Reshaping a nanobody against a bacteriocin immunity protein

The target is a bacteriocin immunity protein from Streptococcus.

Target sequence: MVSKLKSELKTELMTVLSDCQVKKTSDLHSLFAKYSATLEEAKSEREVITIAAQLSQSLSIYLMGHRYEAPKSVVDFGVWLSKYPSLKRGQLAPLLMLAQSLAGPL

Starting nanobody, numbered sequentially rather than by an antibody scheme: QLQLVESGGGLVQAGGSMRLSCAASGFSDIGAIGWHRQAPGKQRELVAKIYGGSTSYDDSVKGRFTISRDNTKNTVYLQMNSLKVEDTAVYYCAARDVDDGYLRNYWGQGTQVTVSS

A model of the two together, with the target as the first chain:
Amino acid sequence: MVSKLKSELKTELMTVLSDCQVKKTSDLHSLFAKYSATLEEAKSEREVITIAAQLSQSLSIYLMGHRYEAPKSVVDFGVWLSKYPSLKRGQLAPLLMLAQSLAGPL
Amino acid sequence: QLQLVESGGGLVQAGGSMRLSCAASGFSDIGAIGWHRQAPGKQRELVAKIYGGSTSYDDSVKGRFTISRDNTKNTVYLQMNSLKVEDTAVYYCAARDVDDGYLRNYWGQGTQVTVSS
Repeated sequence: MVSKLKSELKTELMTVLSDCQVKKTSDLHSLFAKYSATLEEAKSEREVITIAAQLSQSLSIYLMGHRYEAPKSVVDFGVWLSKYPSLKRGQLAPLLMLAQSLAGPL
Repeated sequence: QLQLVESGGGLVQAGGSMRLSCAASGFSDIGAIGWHRQAPGKQRELVAKIYGGSTSYDDSVKGRFTISRDNTKNTVYLQMNSLKVEDTAVYYCAARDVDDGYLRNYWGQGTQVTVSS
């Protein structure tokens, strides 16, 4: 059922959007708000997985551009997303670095 | 004030040993801590780190370097054995910790290690 995957992703997105540090970071808040809105319109499991893959890419670009510094809720979300079903290994590589990176690309 | 202070660097002959220390002060919940190095004309590279209960090492130092942590003192050590001229670099301590709900990276000022032949 598509509703389980959608419900899980929605719950995690709401946790991030509720974080006061995320609310203070307008580009990061806008990124998560965009994907939350897109998720609400998803009607199939394929659409949910596509949204998760796009979010993984967008979040990875953000993290690499910010030396992997982010609100704790966003880092925790990235770790959770790295385990999300049906994501391809190439889509996950930057997120898997979250727990292992000390300083990003320096 | 959150601060990382390295010590123990200096001059050593090839084949020798040296122990670096990194004292972390002001940190409350260090998620990851470790050592990077930067040789002349090269990019800074990860040498060794501790994350949770796990350690990892760059392939060039496996079997020769050992990272360890004294949690009671918030201190991390890098034991360097069988040193090579190629290990010559400035060694930096780095850590990730939460500051006001934000996960940030912190760096020490570095300590010079020079391995002579």

Every structure and binding effect here is computed, not measured.

Q: With the starting nanobody as the template, is I to V at position 33 favourable for binding?

A: It looks neutral in the prediction, so the template stays. Neither side chain at this CDR1 position makes steady contact with the target, which may be why losing one carbon matters little.

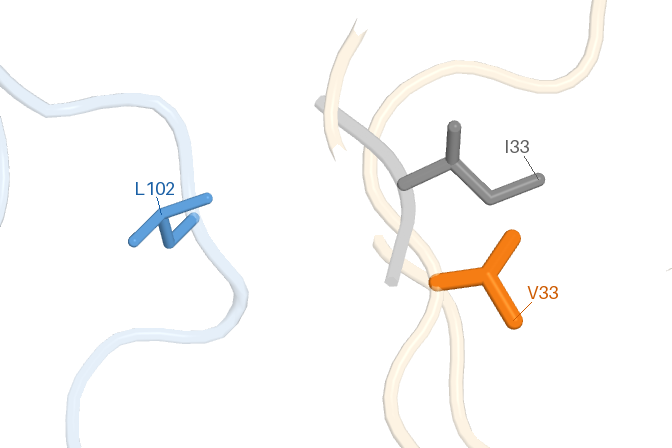
I to V at position 33, with the old side chain gray, the new one orange and target L102 blue. In every panel, a dashed line is a polar contact in that particular model; the discussion ignores those that don't recur across predictions.

Q: Do Y to I at position 102 and R to Y at 104 leave binding intact?

A: No, predicted binding is badly impaired. In the template's CDR3, Y102 rests against target Q21, E69, A70 and P71, while R104 meets target E69. The candidate has no reliable placement, perhaps because it gives up both a broad ring and a positive charge beside an acid.

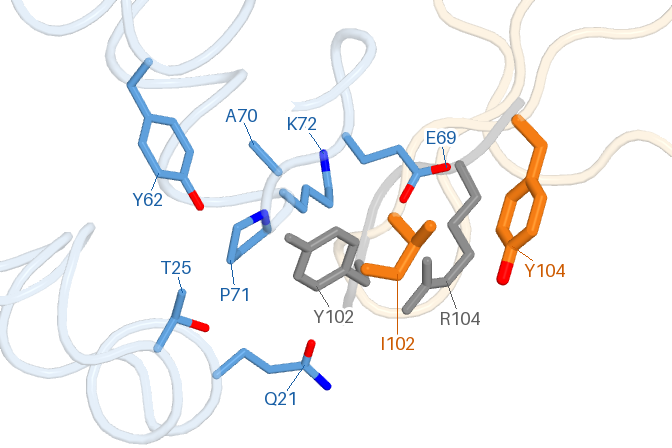
Y to I at 102 and R to Y at 104, with target Q21, E69, A70 and P71.

Q: Is a candidate with R to M at position 96 and R to Q at 104 worth synthesizing?

A: No, it is expected to bind far worse. Binder R96, also in CDR3, hydrogen bonds to the backbone of target Y68 and S101, which methionine's side chain cannot do. No dependable complex emerges, and either substitution could be responsible.

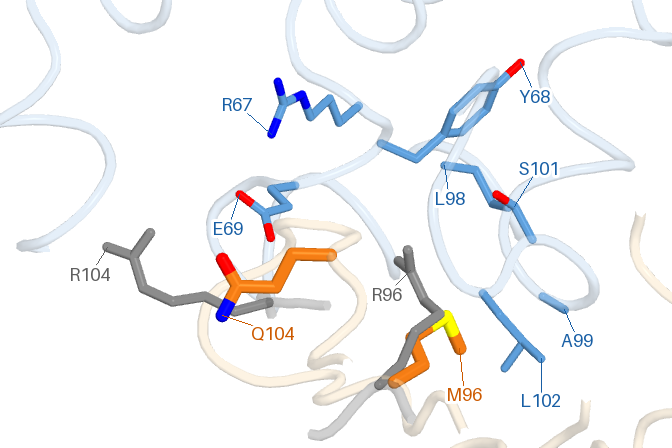
R to M at 96 and R to Q at 104, laid onto the template's pose beside target Y68, E69 and S101.

Q: Does V to Y at position 98, with N to H at 105, give tighter binding?

A: No, modelled binding is weaker. Binder V98 touches target K72, and binder N105 hydrogen bonds to the backbone of target R67. Rings may fit these CDR3 sites poorly, though their placement is uncertain.

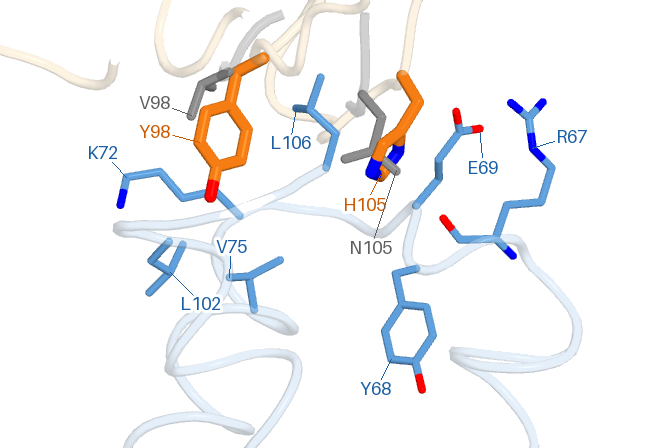
V to Y at 98 and N to H at 105, with target R67, E69 and K72.

Q: Does the nanobody gain or lose affinity with Y to L at position 51 and Y to W at 102?

A: It gains predicted affinity and becomes the template. Position 51, in CDR2, only grazes the target before and after. Binder W102 keeps tyrosine's contacts, reaches target T25 and hydrogen bonds to target Q21, while binder R104 gains a salt bridge to target E69. The larger ring with its NH donor is a plausible cause, but the two substitutions are not separated.

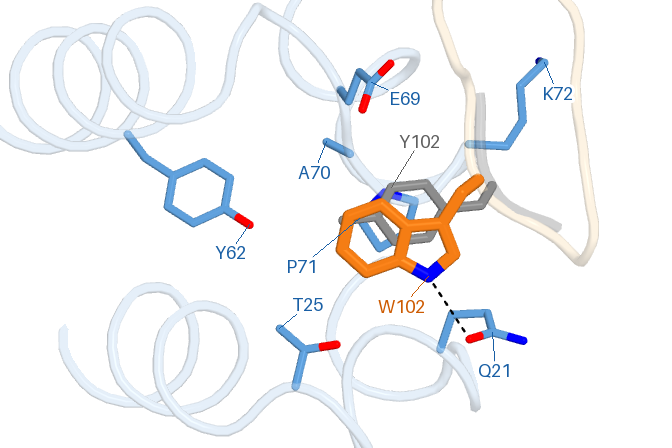
Y to W at 102, with target Q21, T25, E69 and P71.

Q: Should the combination of A to W at position 32, I to L at 50 and R to V at 96 be avoided?

A: Yes, computed binding drops sharply, with no clear docking. Binder A32, in CDR1, touches target L102, where tryptophan may be too bulky, and valine cannot replace R96's hydrogen bond to target Y68. Binder I50 has no steady contact to lose.

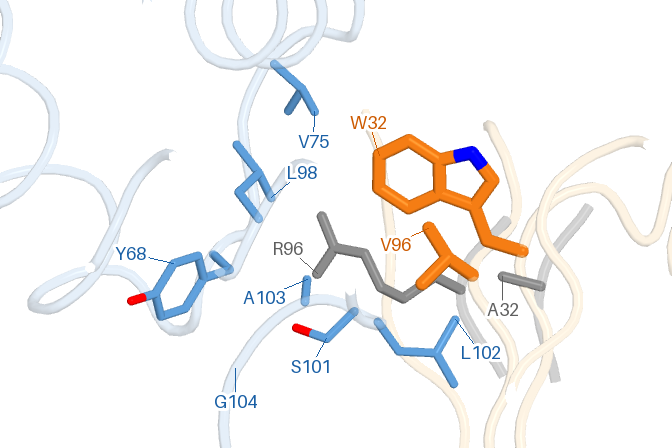
A to W at 32 and R to V at 96, with target Y68, S101 and L102.

Q: Are L to F at position 103, R to Y at 104 and N to T at 105 favourable together?

A: They are strongly unfavourable in the prediction. In the template, this stretch touches target V75, pairs with target E69 and hydrogen bonds to the target backbone at R67 and A70. Replacing it removes the charge pairing and leaves the binding mode unresolved.

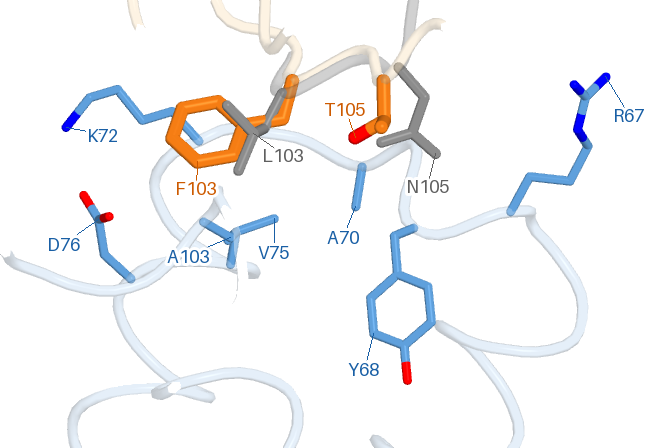
L to F at 103 and N to T at 105, with target R67, A70 and V75.

Q: Does L to M at position 103 leave binding intact?

A: Yes, and predicted binding improves, making this the template. Like leucine, M103 touches target V75 and shares a backbone hydrogen bond with target A70, while binder W102 loses its contact with target T25. Flexible methionine may settle more comfortably, but the contacts do not explain the gain.

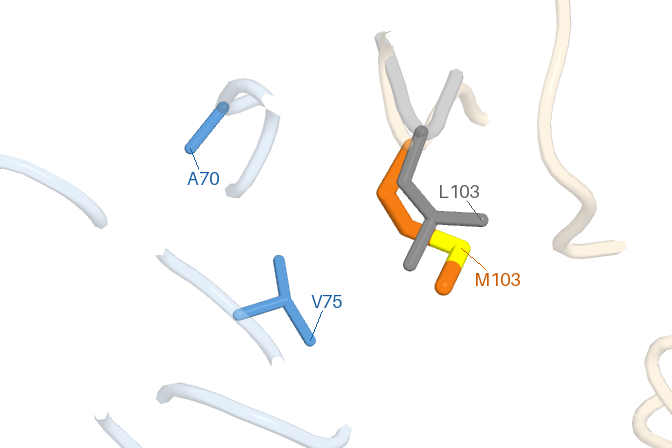
L to M at 103, with target A70 and V75.

Q: Is a candidate with W to S at position 102, M to Y at 103 and R to N at 104 worth making?

A: No, it is predicted to bind much worse and finds no convincing position. Serine cannot cover tryptophan's patch around target Q21 and P71, asparagine cannot form a salt bridge with target E69, and tyrosine may crowd target V75.

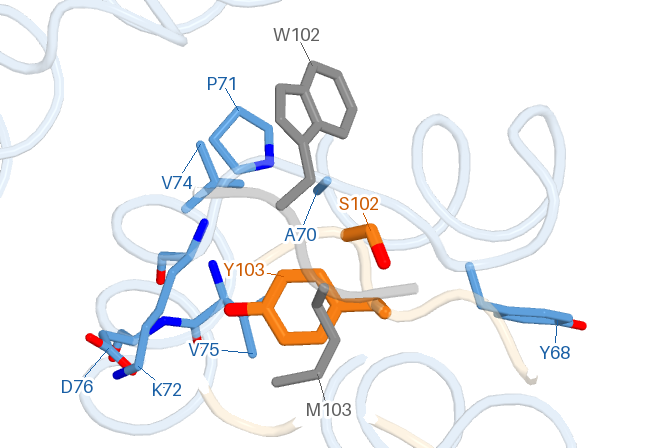
W to S at 102 and M to Y at 103, laid onto the template's pose beside target A70, P71 and V75.

Q: With R to Q at position 96 and W to I at 102, does the nanobody bind more tightly?

A: No, modelled binding is far weaker and the geometry uncertain. The shorter glutamine may miss the target backbone at Y68 and L102, where R96 now bonds. Isoleucine lacks both tryptophan's flat surface and its donor for target Q21.

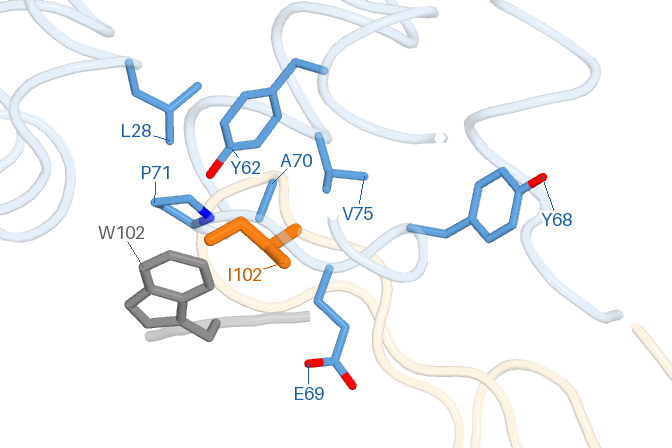
W to I at 102, laid onto the template's pose beside target E69, A70 and P71.

Q: Does N to R at position 105 gain or lose affinity?

A: It loses a great deal of predicted affinity. Binder N105 hydrogen bonds to the backbone of target R67 and, through its own backbone, to target E69. Arginine gives up both bonds and engages target L106 instead, while binder H36 and K49 lose their bonds to the backbone of target P105 and L106. The site seems to suit asparagine's short, neutral amide.

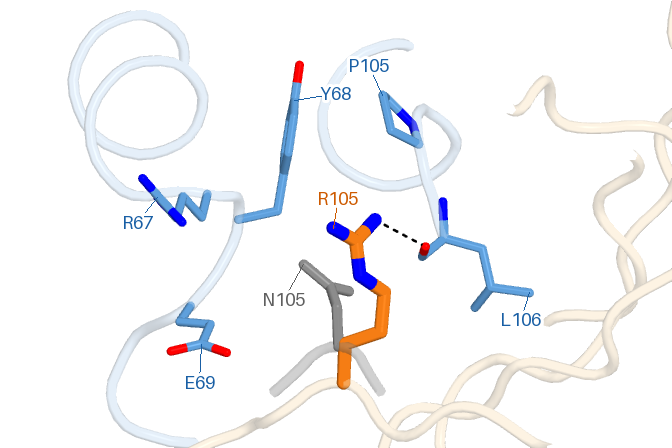
N to R at 105, with target R67, E69, P105 and L106.

Q: Should R to V at position 96, paired with W to Y at 102, be avoided?

A: Yes, expected binding falls steeply, and no trustworthy complex forms. Tyrosine docks well in the starting nanobody, so suspicion falls on losing R96's bonds to the target backbone, although both substitutions may contribute.

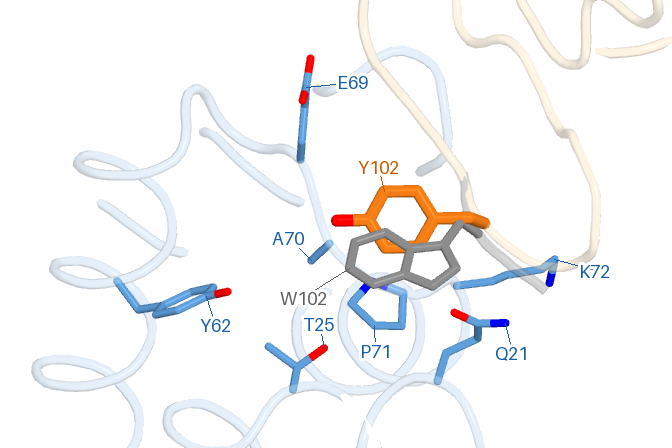
W to Y at 102, with target Q21, T25, E69 and P71.

Q: Is R to K at position 104, with N to R at 105, favourable or unfavourable?

A: Very unfavourable, as modelled. Lysine keeps the charge but only brushes target E69, without the salt bridge. Binder R105 again turns to target L106 and sits near target R67, where like charges may repel. Since R105 is damaging alone, lysine's share is unclear.

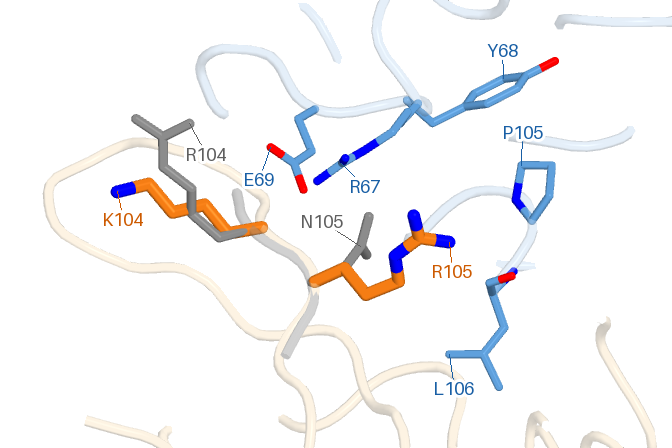
R to K at 104 and N to R at 105, with target R67, E69 and L106.

Q: Do V to W at position 98, M to F at 103 and R to T at 104 leave binding intact?

A: No, they severely impair computed binding. Large rings replace the side chains lying against target K72 and V75, and threonine offers target E69 no charge. Without a credible placement, crowding is only a guess.

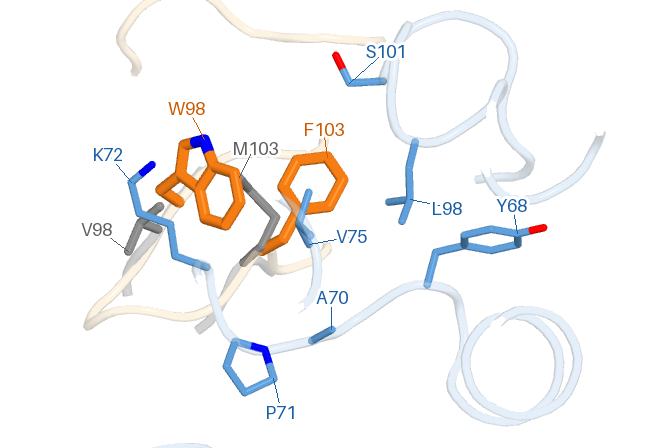
V to W at 98 and M to F at 103, with target A70, K72 and V75.

Q: Is R to D at position 96, with N to G at 105, worth synthesizing?

A: No, predicted binding is far worse, with no settled complex. Both original side chains hydrogen bond to the target backbone. Aspartate is a poor partner for backbone carbonyls, and glycine removes the amide and may loosen the loop.

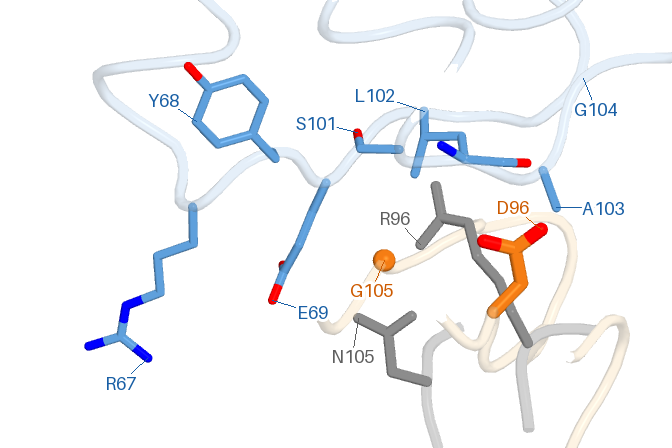
R to D at 96 and N to G at 105, with target R67, Y68 and L102.

Q: Do D to G at position 29, I to N at 30 and M to V at 103 tighten binding?

A: Yes, modelled binding is tighter, and this becomes the template. Binder V103 keeps the backbone bond to target A70 and touches target K72 as well as V75. Binder W102 regains target T25, while binder H36, K49 and N105 lose contacts with the target's tail at P105 and L106. Compact valine may fit better, but the two CDR1 substitutions could act indirectly, despite having no steady target contact before or after.

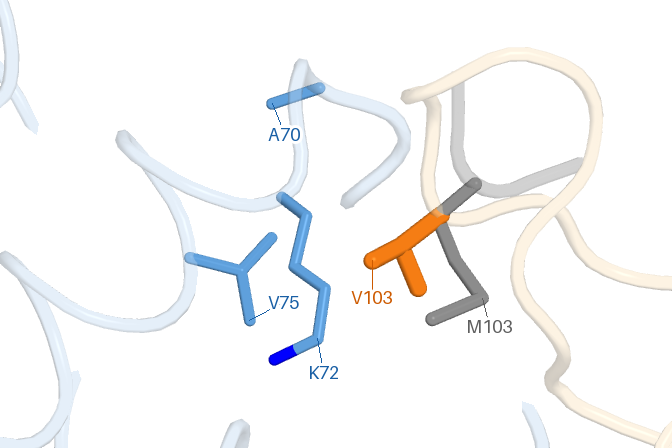
M to V at 103, with target A70, K72 and V75.

Q: Does K to R at position 49 gain or lose affinity?

A: Neither; predicted affinity is about the same, and the template stays. Lysine at this CDR2 position has no steady target contact. Arginine reaches target L102, apparently to little effect.

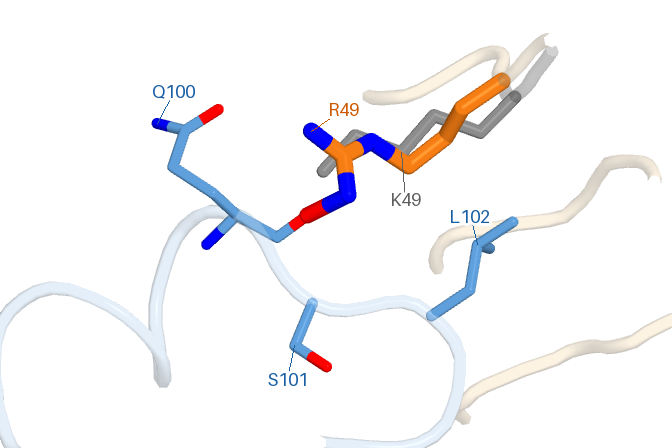
K to R at 49, with target Q100, S101 and L102.

The best design carries G29, N30, L51, W102 and V103. Its interface is modelled with confidence, and it is predicted to bind far better than the start.

Final sequence: QLQLVESGGGLVQAGGSMRLSCAASGFSGNGAIGWHRQAPGKQRELVAKILGGSTSYDDSVKGRFTISRDNTKNTVYLQMNSLKVEDTAVYYCAARDVDDGWVRNYWGQGTQVTVSS

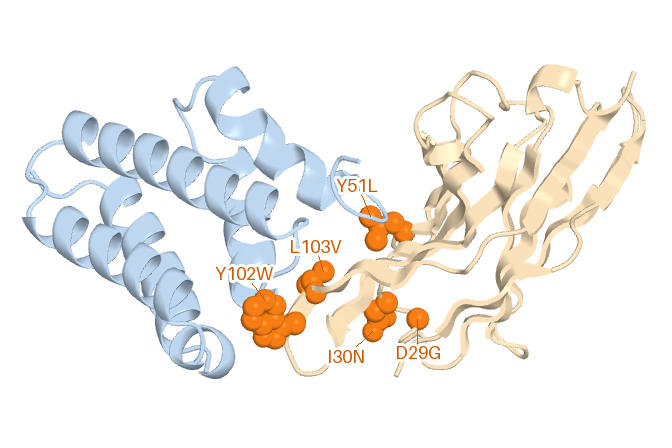
The final complex, with the target pale blue, the binder pale orange and side chains that differ from the start as orange spheres.

The predictions favour a binder whose CDR3 lies along target residues R67 to K72, with backbone hydrogen bonds from binder positions 101, 103 and 105, and another from 100 to target Q21. They favour tryptophan at 102 to cover target P71 and bond to target Q21, and nonaromatic hydrophobic side chains at 98 and 103, both valine in the best design, beside target K72 and V75. Binder R96 and N105 hold the target backbone, and binder R104 pairs with target E69.

The clearest thing to avoid is arginine at 105, which lowers predicted binding on its own. Replacing R96 or R104, removing the ring at 102, or adding rings at 98 or 103 also looks risky, though that evidence comes entirely from candidates with several substitutions.